Biochemist: The target is a YARHG domain-containing protein from Leptotrichia: MNENSSSTTVNGSNDFNSNLDLNDLHKLINEVNSGDDSSLSNYIKADLRILRNMVFAEKGFRIQKAGLKEYFEQKSWYNPYIDNQNDISLNIKEKRFLKAVQKYEEN

The starting antibody Fv is: VH: QVQLVQSGGGVVQPGRSLKLSCLASGYDFTKYSMNWVKQRPGRGLEWIGRIKPETGKTHYNQDFKDRFTISRDKSKNTLYLQMNSLRPEDTAVYYCARTYPNALYDWGQGTLVTVSS VL: DIQMTQSPSTLSASVGDRVTITCKASENVYKFLSWYQQKPGKAPKLLIYGADSLETGVPSRFSGSGSGTDFTLTISSLQPDDFATYYCGQGYGNVVTFGQGTKVEVK

This is the structural model for those sequences.
């Protein structure tokens, strides 16, 4: 998987939904934790990558990957202050969500 | 230790301009948003705007956007507030503040600006 | 802009009292809510960030709770040093906004 590449082109299909925000993330976290992760199959891999990284961005992690950095920098709530991913504390709901996203991202 | 040291205040006549400075130290100036906050005597806090020092990108409270400009000099670790066409209601203490962690944690000491005839 | 409404505007209390201050946002701000203490002639001081995270060096009698639109700052047993003005502020929107303040004064 190319961590720094975006398959988005100016004239081609957009590989991600540029409208994804915290309301989308929290709705999906709740659905996954209710035992239903099936709606994740409705997202392309680029969108799943955005959702996965949004868990960390909301917690203040500084996203460095090109494309993703610019994506989150457009969000008014994104004010990163944590440079080491190991310093991010994830609760059980978030861990379950990330595992579910990885399943659909790898498929 | 993070320090924000402010300067540039004073007494000015209505219609004049003034430029405030905020010298930052103790952290990587380019990694955190910087803010200006106004507080009129006996009143609450009013956010003016912020700048991302790495890119220079700004966001403003619309009440200030037409007369106030936020800028920075990365080589000097200094944040600026340019205030034009000053009015008596601009009389206030002005604070610079750094966003950290997700809040205004580090504050300068404040700079008094007095606009009077 | 997201409006922040604090209650009460002024609160008279005695040392040892439990003090509760509320803050309501006009829109969902998730947990991007902070509490500040300000004493006359001084810059504001951050007490709580992320709605409920106590800043280093802030006494444990201070606590925050809430998410979304309704937030509470609690001082479990008021001390002489706690007579001050308190502000909430939200960092979700493009324009940062503060509550109007709550002055906690000697009964």

Structural biologist: The structures and binding effects we discuss all come from computational prediction, and none is measured.

Biochemist: Numbering sequentially along each chain, what does light-chain Y92H do?

Structural biologist: It gives a large predicted loss. In CDR-L3, the tyrosine rests against target L22 and W77, and its backbone hydrogen-bonds to target S76. With histidine, the complex cannot be placed reliably, so the new contacts are unknown. A smaller, more polar ring may cover those hydrophobic residues poorly.

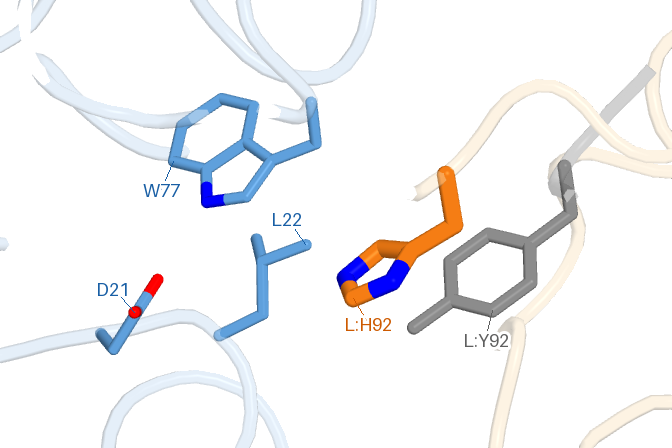
Light-chain Y92H is shown near target D21, L22 and W77, with the old side chain gray, the new one orange and the target's residues blue. In every panel, a dashed line is a polar contact in that particular model; the text counts only contacts that most of the models share.

Biochemist: What about light-chain Y30F, in CDR-L1?

Structural biologist: Predicted affinity is essentially unchanged, so the starting design remains our reference, the best so far. The tyrosine lies against target L22 and H26 and hydrogen-bonds to the backbone of target N23. Phenylalanine gives up that bond but touches all three residues. Although a few contacts shift elsewhere, this suggests the hydroxyl is dispensable.

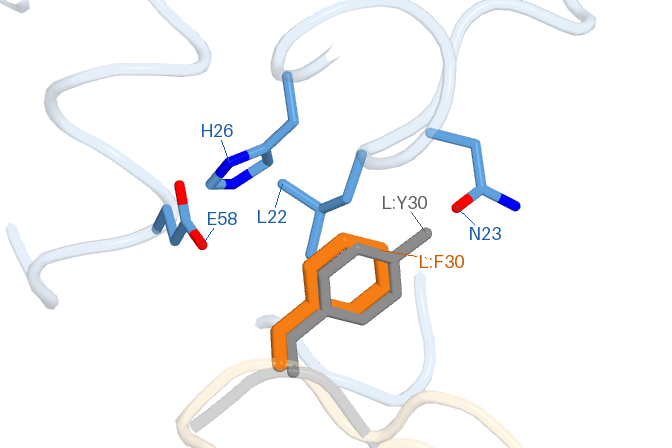
Light-chain Y30F is shown with target L22, N23, H26 and E58.

Biochemist: How does light-chain G91A fare?

Structural biologist: It makes no appreciable predicted difference and is not kept. This CDR-L3 glycine only grazes target S76, W77 and N79, and the added methyl group leaves those contacts just as faint.

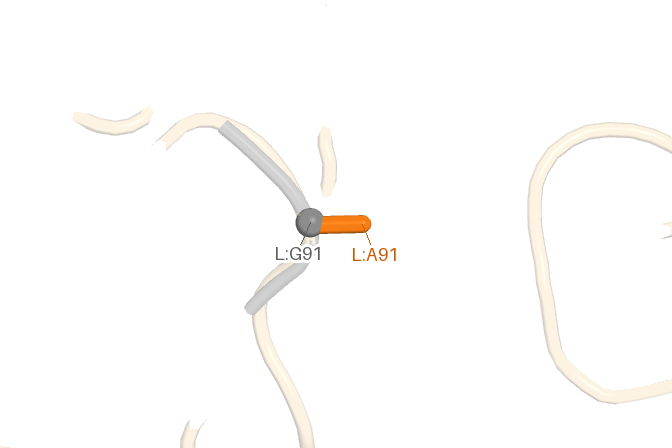
Light-chain G91A is shown, with no target residue near enough to draw.

Biochemist: And light-chain Y30N?

Structural biologist: Predicted affinity decreases sharply. Asparagine hydrogen-bonds to target H26, but loses the packing against target L22 and H26 and the bond to target N23. Nearby, light-chain F32 loses its packing against target E58. Given that phenylalanine is tolerated, I infer that a small polar group cannot replace the surface the ring buries.

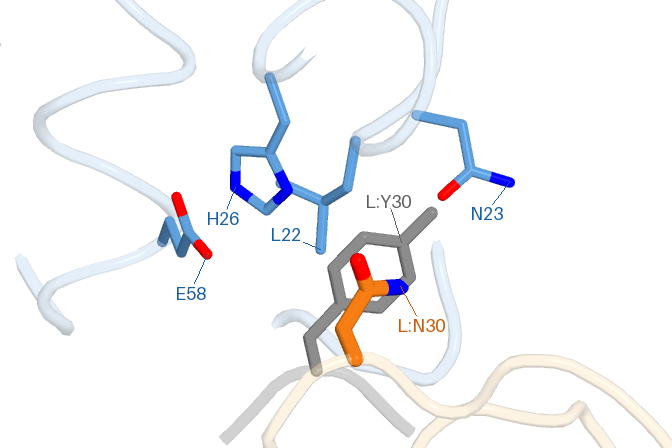
Light-chain Y30N appears beside target L22, N23, H26 and E58.

Biochemist: What happens with heavy-chain E54Q, in CDR-H2?

Structural biologist: That candidate suffers a large predicted loss. The glutamate forms a salt bridge with target K69, while also sitting near the like charge of target E73. Glutamine has a similar shape but no charge, and yields no trustworthy binding arrangement. The attraction to the lysine probably outweighs any repulsion from the target's glutamate.

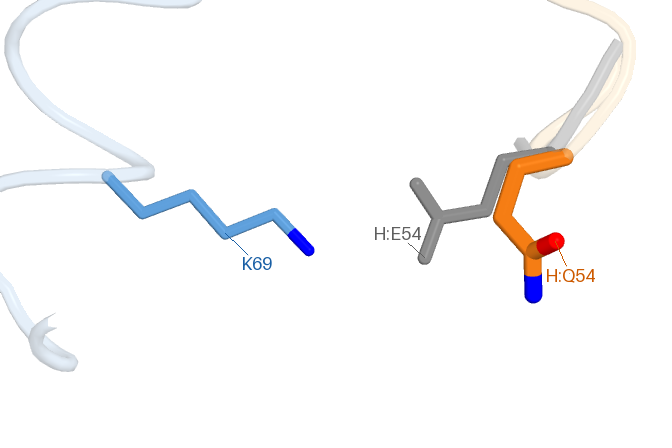
Heavy-chain E54Q is shown with target K69, the variant overlaid on the earlier design's pose.

Biochemist: What does light-chain Y92M give?

Structural biologist: A steep decrease in predicted affinity. The tyrosine's contacts with target L22, S76 and W77 give way to a complex too uncertain to interpret. Methionine is hydrophobic but flexible, and histidine is aromatic but small. Since neither substitutes, the site seems to favor a broad aromatic ring.

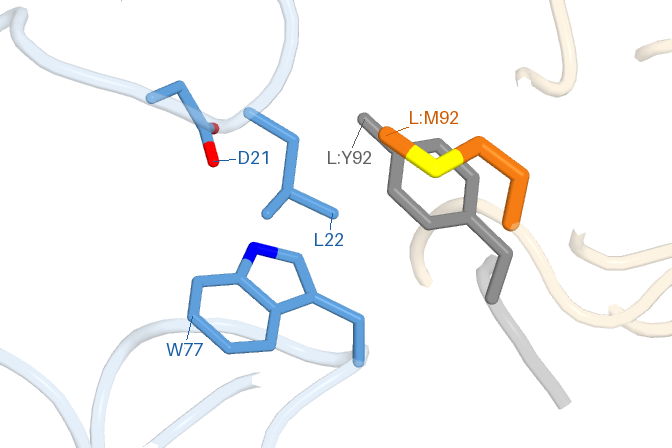
Light-chain Y92M is drawn with target D21, L22 and W77.

Biochemist: How about heavy-chain P101G, in CDR-H3?

Structural biologist: Predicted affinity increases, and this candidate becomes the reference. Proline sits against target Y81, whereas glycine hardly reaches it, so direct contacts do not explain the gain. Removing proline's backbone constraint may let the loop settle more comfortably.

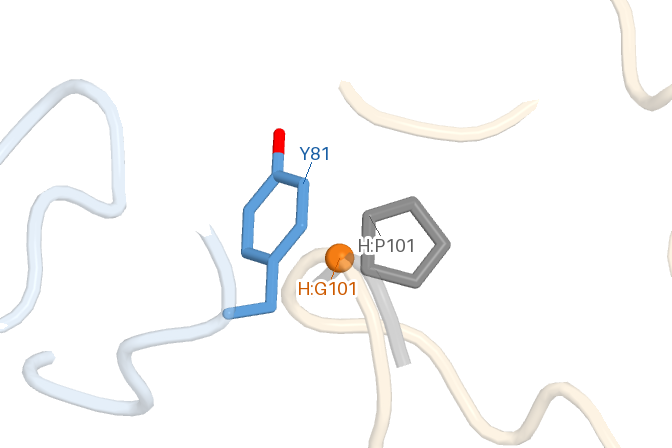
Heavy-chain P101G is shown next to target Y81.

Biochemist: With that glycine in place, what does heavy-chain N102H do?

Structural biologist: The prediction is level with the reference, so asparagine stays. This CDR-H3 position trades a hydrogen bond to target N79 for one to the backbone of target E58, plus packing against target Y81. Elsewhere, heavy-chain K52 gains a bond to the backbone of target Y78, and heavy-chain E54 regains its salt bridge to target K69, which the current reference lacks. More contacts need not add up to a predicted gain.

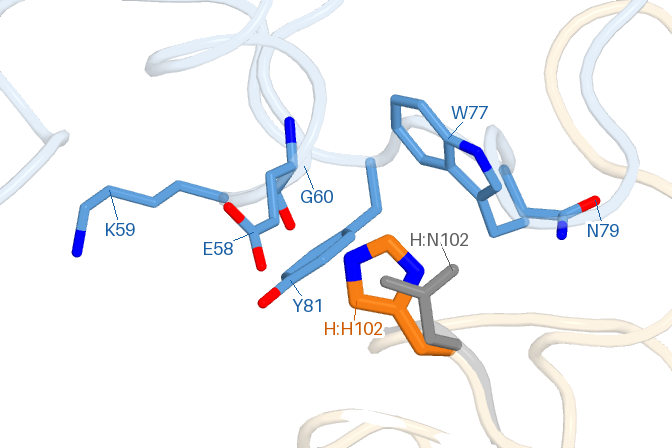
Heavy-chain N102H is shown among target residues including E58, N79 and Y81.

Biochemist: And light-chain G91F?

Structural biologist: Predicted affinity holds steady, and the reference stands. Glycine brushes target S76 and W77, and the much larger phenylalanine adds only a glancing contact with target N79. The salt bridge between heavy-chain E54 and target K69 reappears here too, without a net benefit.

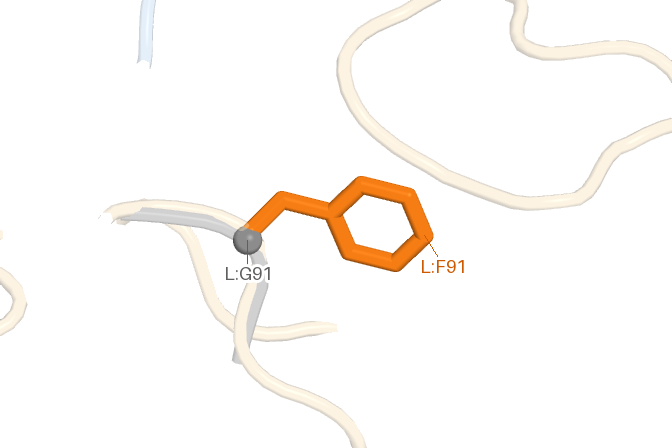
Light-chain G91F is shown, with no target residue within drawing range.

Biochemist: What comes of light-chain Y30H?

Structural biologist: A predicted loss. Histidine keeps the tyrosine's packing against target L22 and H26, extends it to target N23, and hydrogen-bonds to the latter two. Heavy-chain N102 also rearranges its contacts. None of this clearly explains the decrease, but the three substitutions together suggest that a larger, less polar ring matters more here than hydrogen bonds.

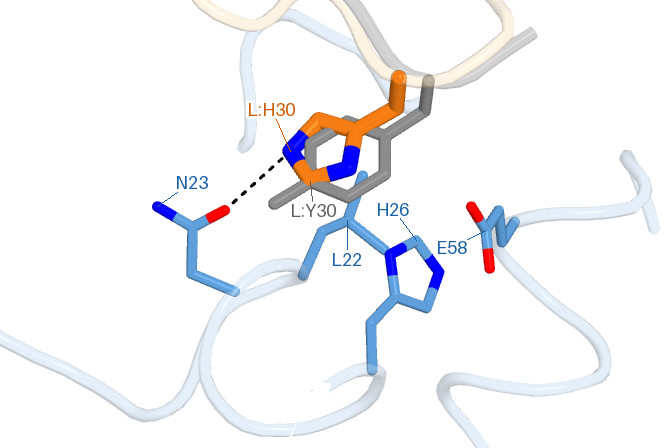
Light-chain Y30H is drawn with target L22, N23, H26 and E58.

Biochemist: How does light-chain G91L compare?

Structural biologist: It brings a predicted gain and joins heavy-chain P101G in the reference. Like glycine, leucine only skims target S76 and W77, adding a faint contact with target N79, while heavy-chain N102 loses its hydrogen bond to that residue. The contacts leave the gain unexplained. Leucine might support the neighboring loops in a way that alanine and phenylalanine do not.

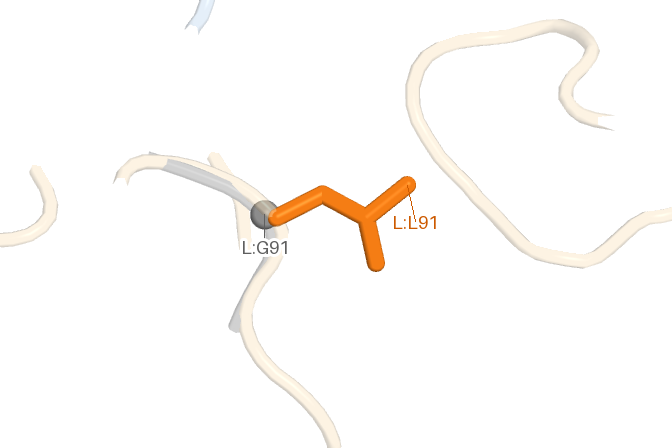
Light-chain G91L is shown, with no target residue close enough to include.

Biochemist: What does heavy-chain N102H do on this background?

Structural biologist: Here predicted affinity increases, and the mutation is carried into the reference. Asparagine now makes only marginal contact with target E58, W77, N79 and Y81. Histidine again bonds to the backbone of target E58 and leans on target Y81. The two backgrounds differ only by light-chain G91L, so a plausible reading is that histidine now adds its contacts without sacrificing an existing hydrogen bond.

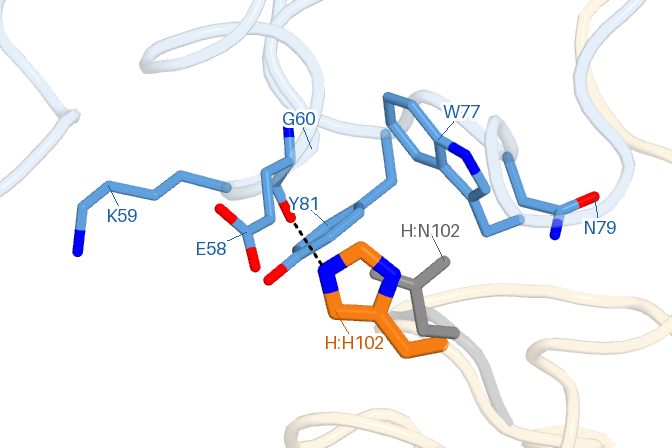
Heavy-chain N102H appears with target E58, K59, G60, W77, N79 and Y81.

Biochemist: What about light-chain G93Y, in CDR-L3?

Structural biologist: Predicted affinity decreases, so glycine stays. Both residues scarcely meet target S76, and heavy-chain E54 is no longer close to the like charge of target E73, so the contacts offer no explanation. Perhaps the loop needs a backbone shape that glycine adopts more easily.

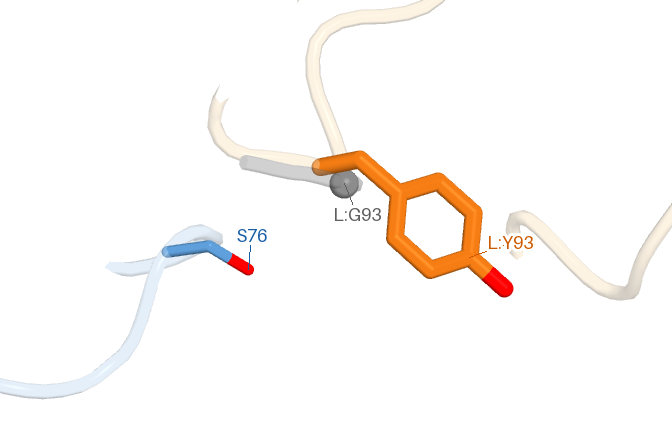
Light-chain G93Y is shown beside target S76.

Biochemist: And heavy-chain G101R?

Structural biologist: There is neither a predicted gain nor a loss, and the reference keeps glycine. Arginine restores the packing against target Y81 that glycine largely lacks. Since such different residues perform alike, the earlier gain more likely reflects removing proline than any special need for glycine.

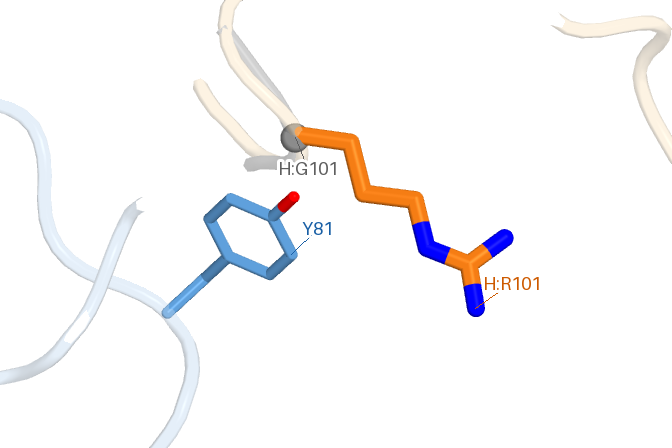
Heavy-chain G101R is drawn next to target Y81.

Biochemist: What is the effect of heavy-chain R50H, in CDR-H2?

Structural biologist: Predicted affinity stays about the same, and the mutation is not adopted. Arginine just reaches target S76, and histidine has no consistent target contact, so this position appears to contribute little directly.

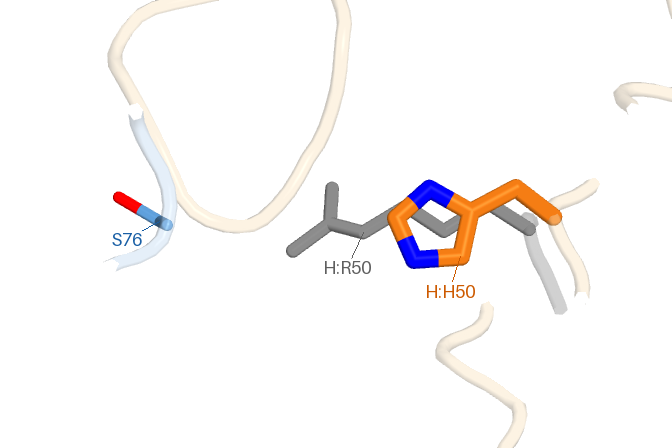
Heavy-chain R50H is shown with target S76.

Biochemist: Which design is best overall?

Structural biologist: The one combining heavy-chain P101G and N102H with light-chain G91L. It shows a large predicted gain over the start, and its interface is modelled with confidence. Its sequence is: VH: QVQLVQSGGGVVQPGRSLKLSCLASGYDFTKYSMNWVKQRPGRGLEWIGRIKPETGKTHYNQDFKDRFTISRDKSKNTLYLQMNSLRPEDTAVYYCARTYGHALYDWGQGTLVTVSS VL: DIQMTQSPSTLSASVGDRVTITCKASENVYKFLSWYQQKPGKAPKLLIYGADSLETGVPSRFSGSGSGTDFTLTISSLQPDDFATYYCGQLYGNVVTFGQGTKVEVK

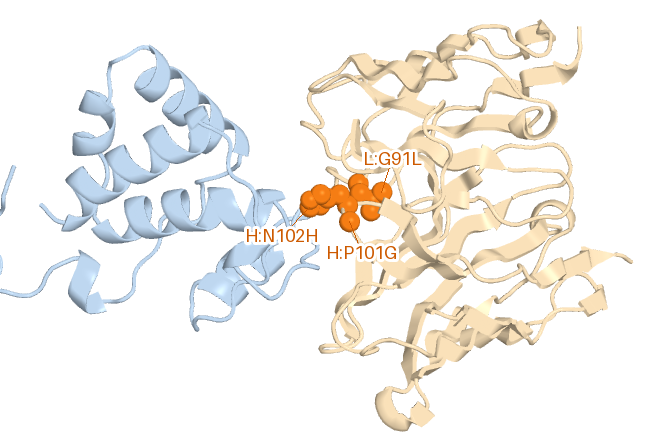
The whole final complex is shown with the target pale blue, the binder pale orange and the side chains that differ from the start as orange spheres.

Biochemist: So what does this target want from a binder?

Structural biologist: The predictions favor aromatic cover for target L22, H26 and W77, supplied by light-chain Y30, F32 and Y92. Light-chain position 30 accepts tyrosine or phenylalanine, while 92 prefers tyrosine to either alternative tried. Around target N79 and Y81, the contacts come from heavy-chain Y32, T99, Y100 and H102. Charge pairing links heavy-chain E54 to target K69, and heavy-chain K31 to target D83. Several of these residues are never varied, so their importance rests on modelled contacts alone.

In the loops, the predictions favor glycine or arginine over proline at heavy-chain 101, leucine at light-chain 91 and, alongside that leucine, histidine at heavy-chain 102. They disfavor neutralizing heavy-chain E54, replacing light-chain G93 with tyrosine, and exchanging the rings at light-chain 30 and 92 for smaller or more polar side chains, even when new hydrogen bonds appear.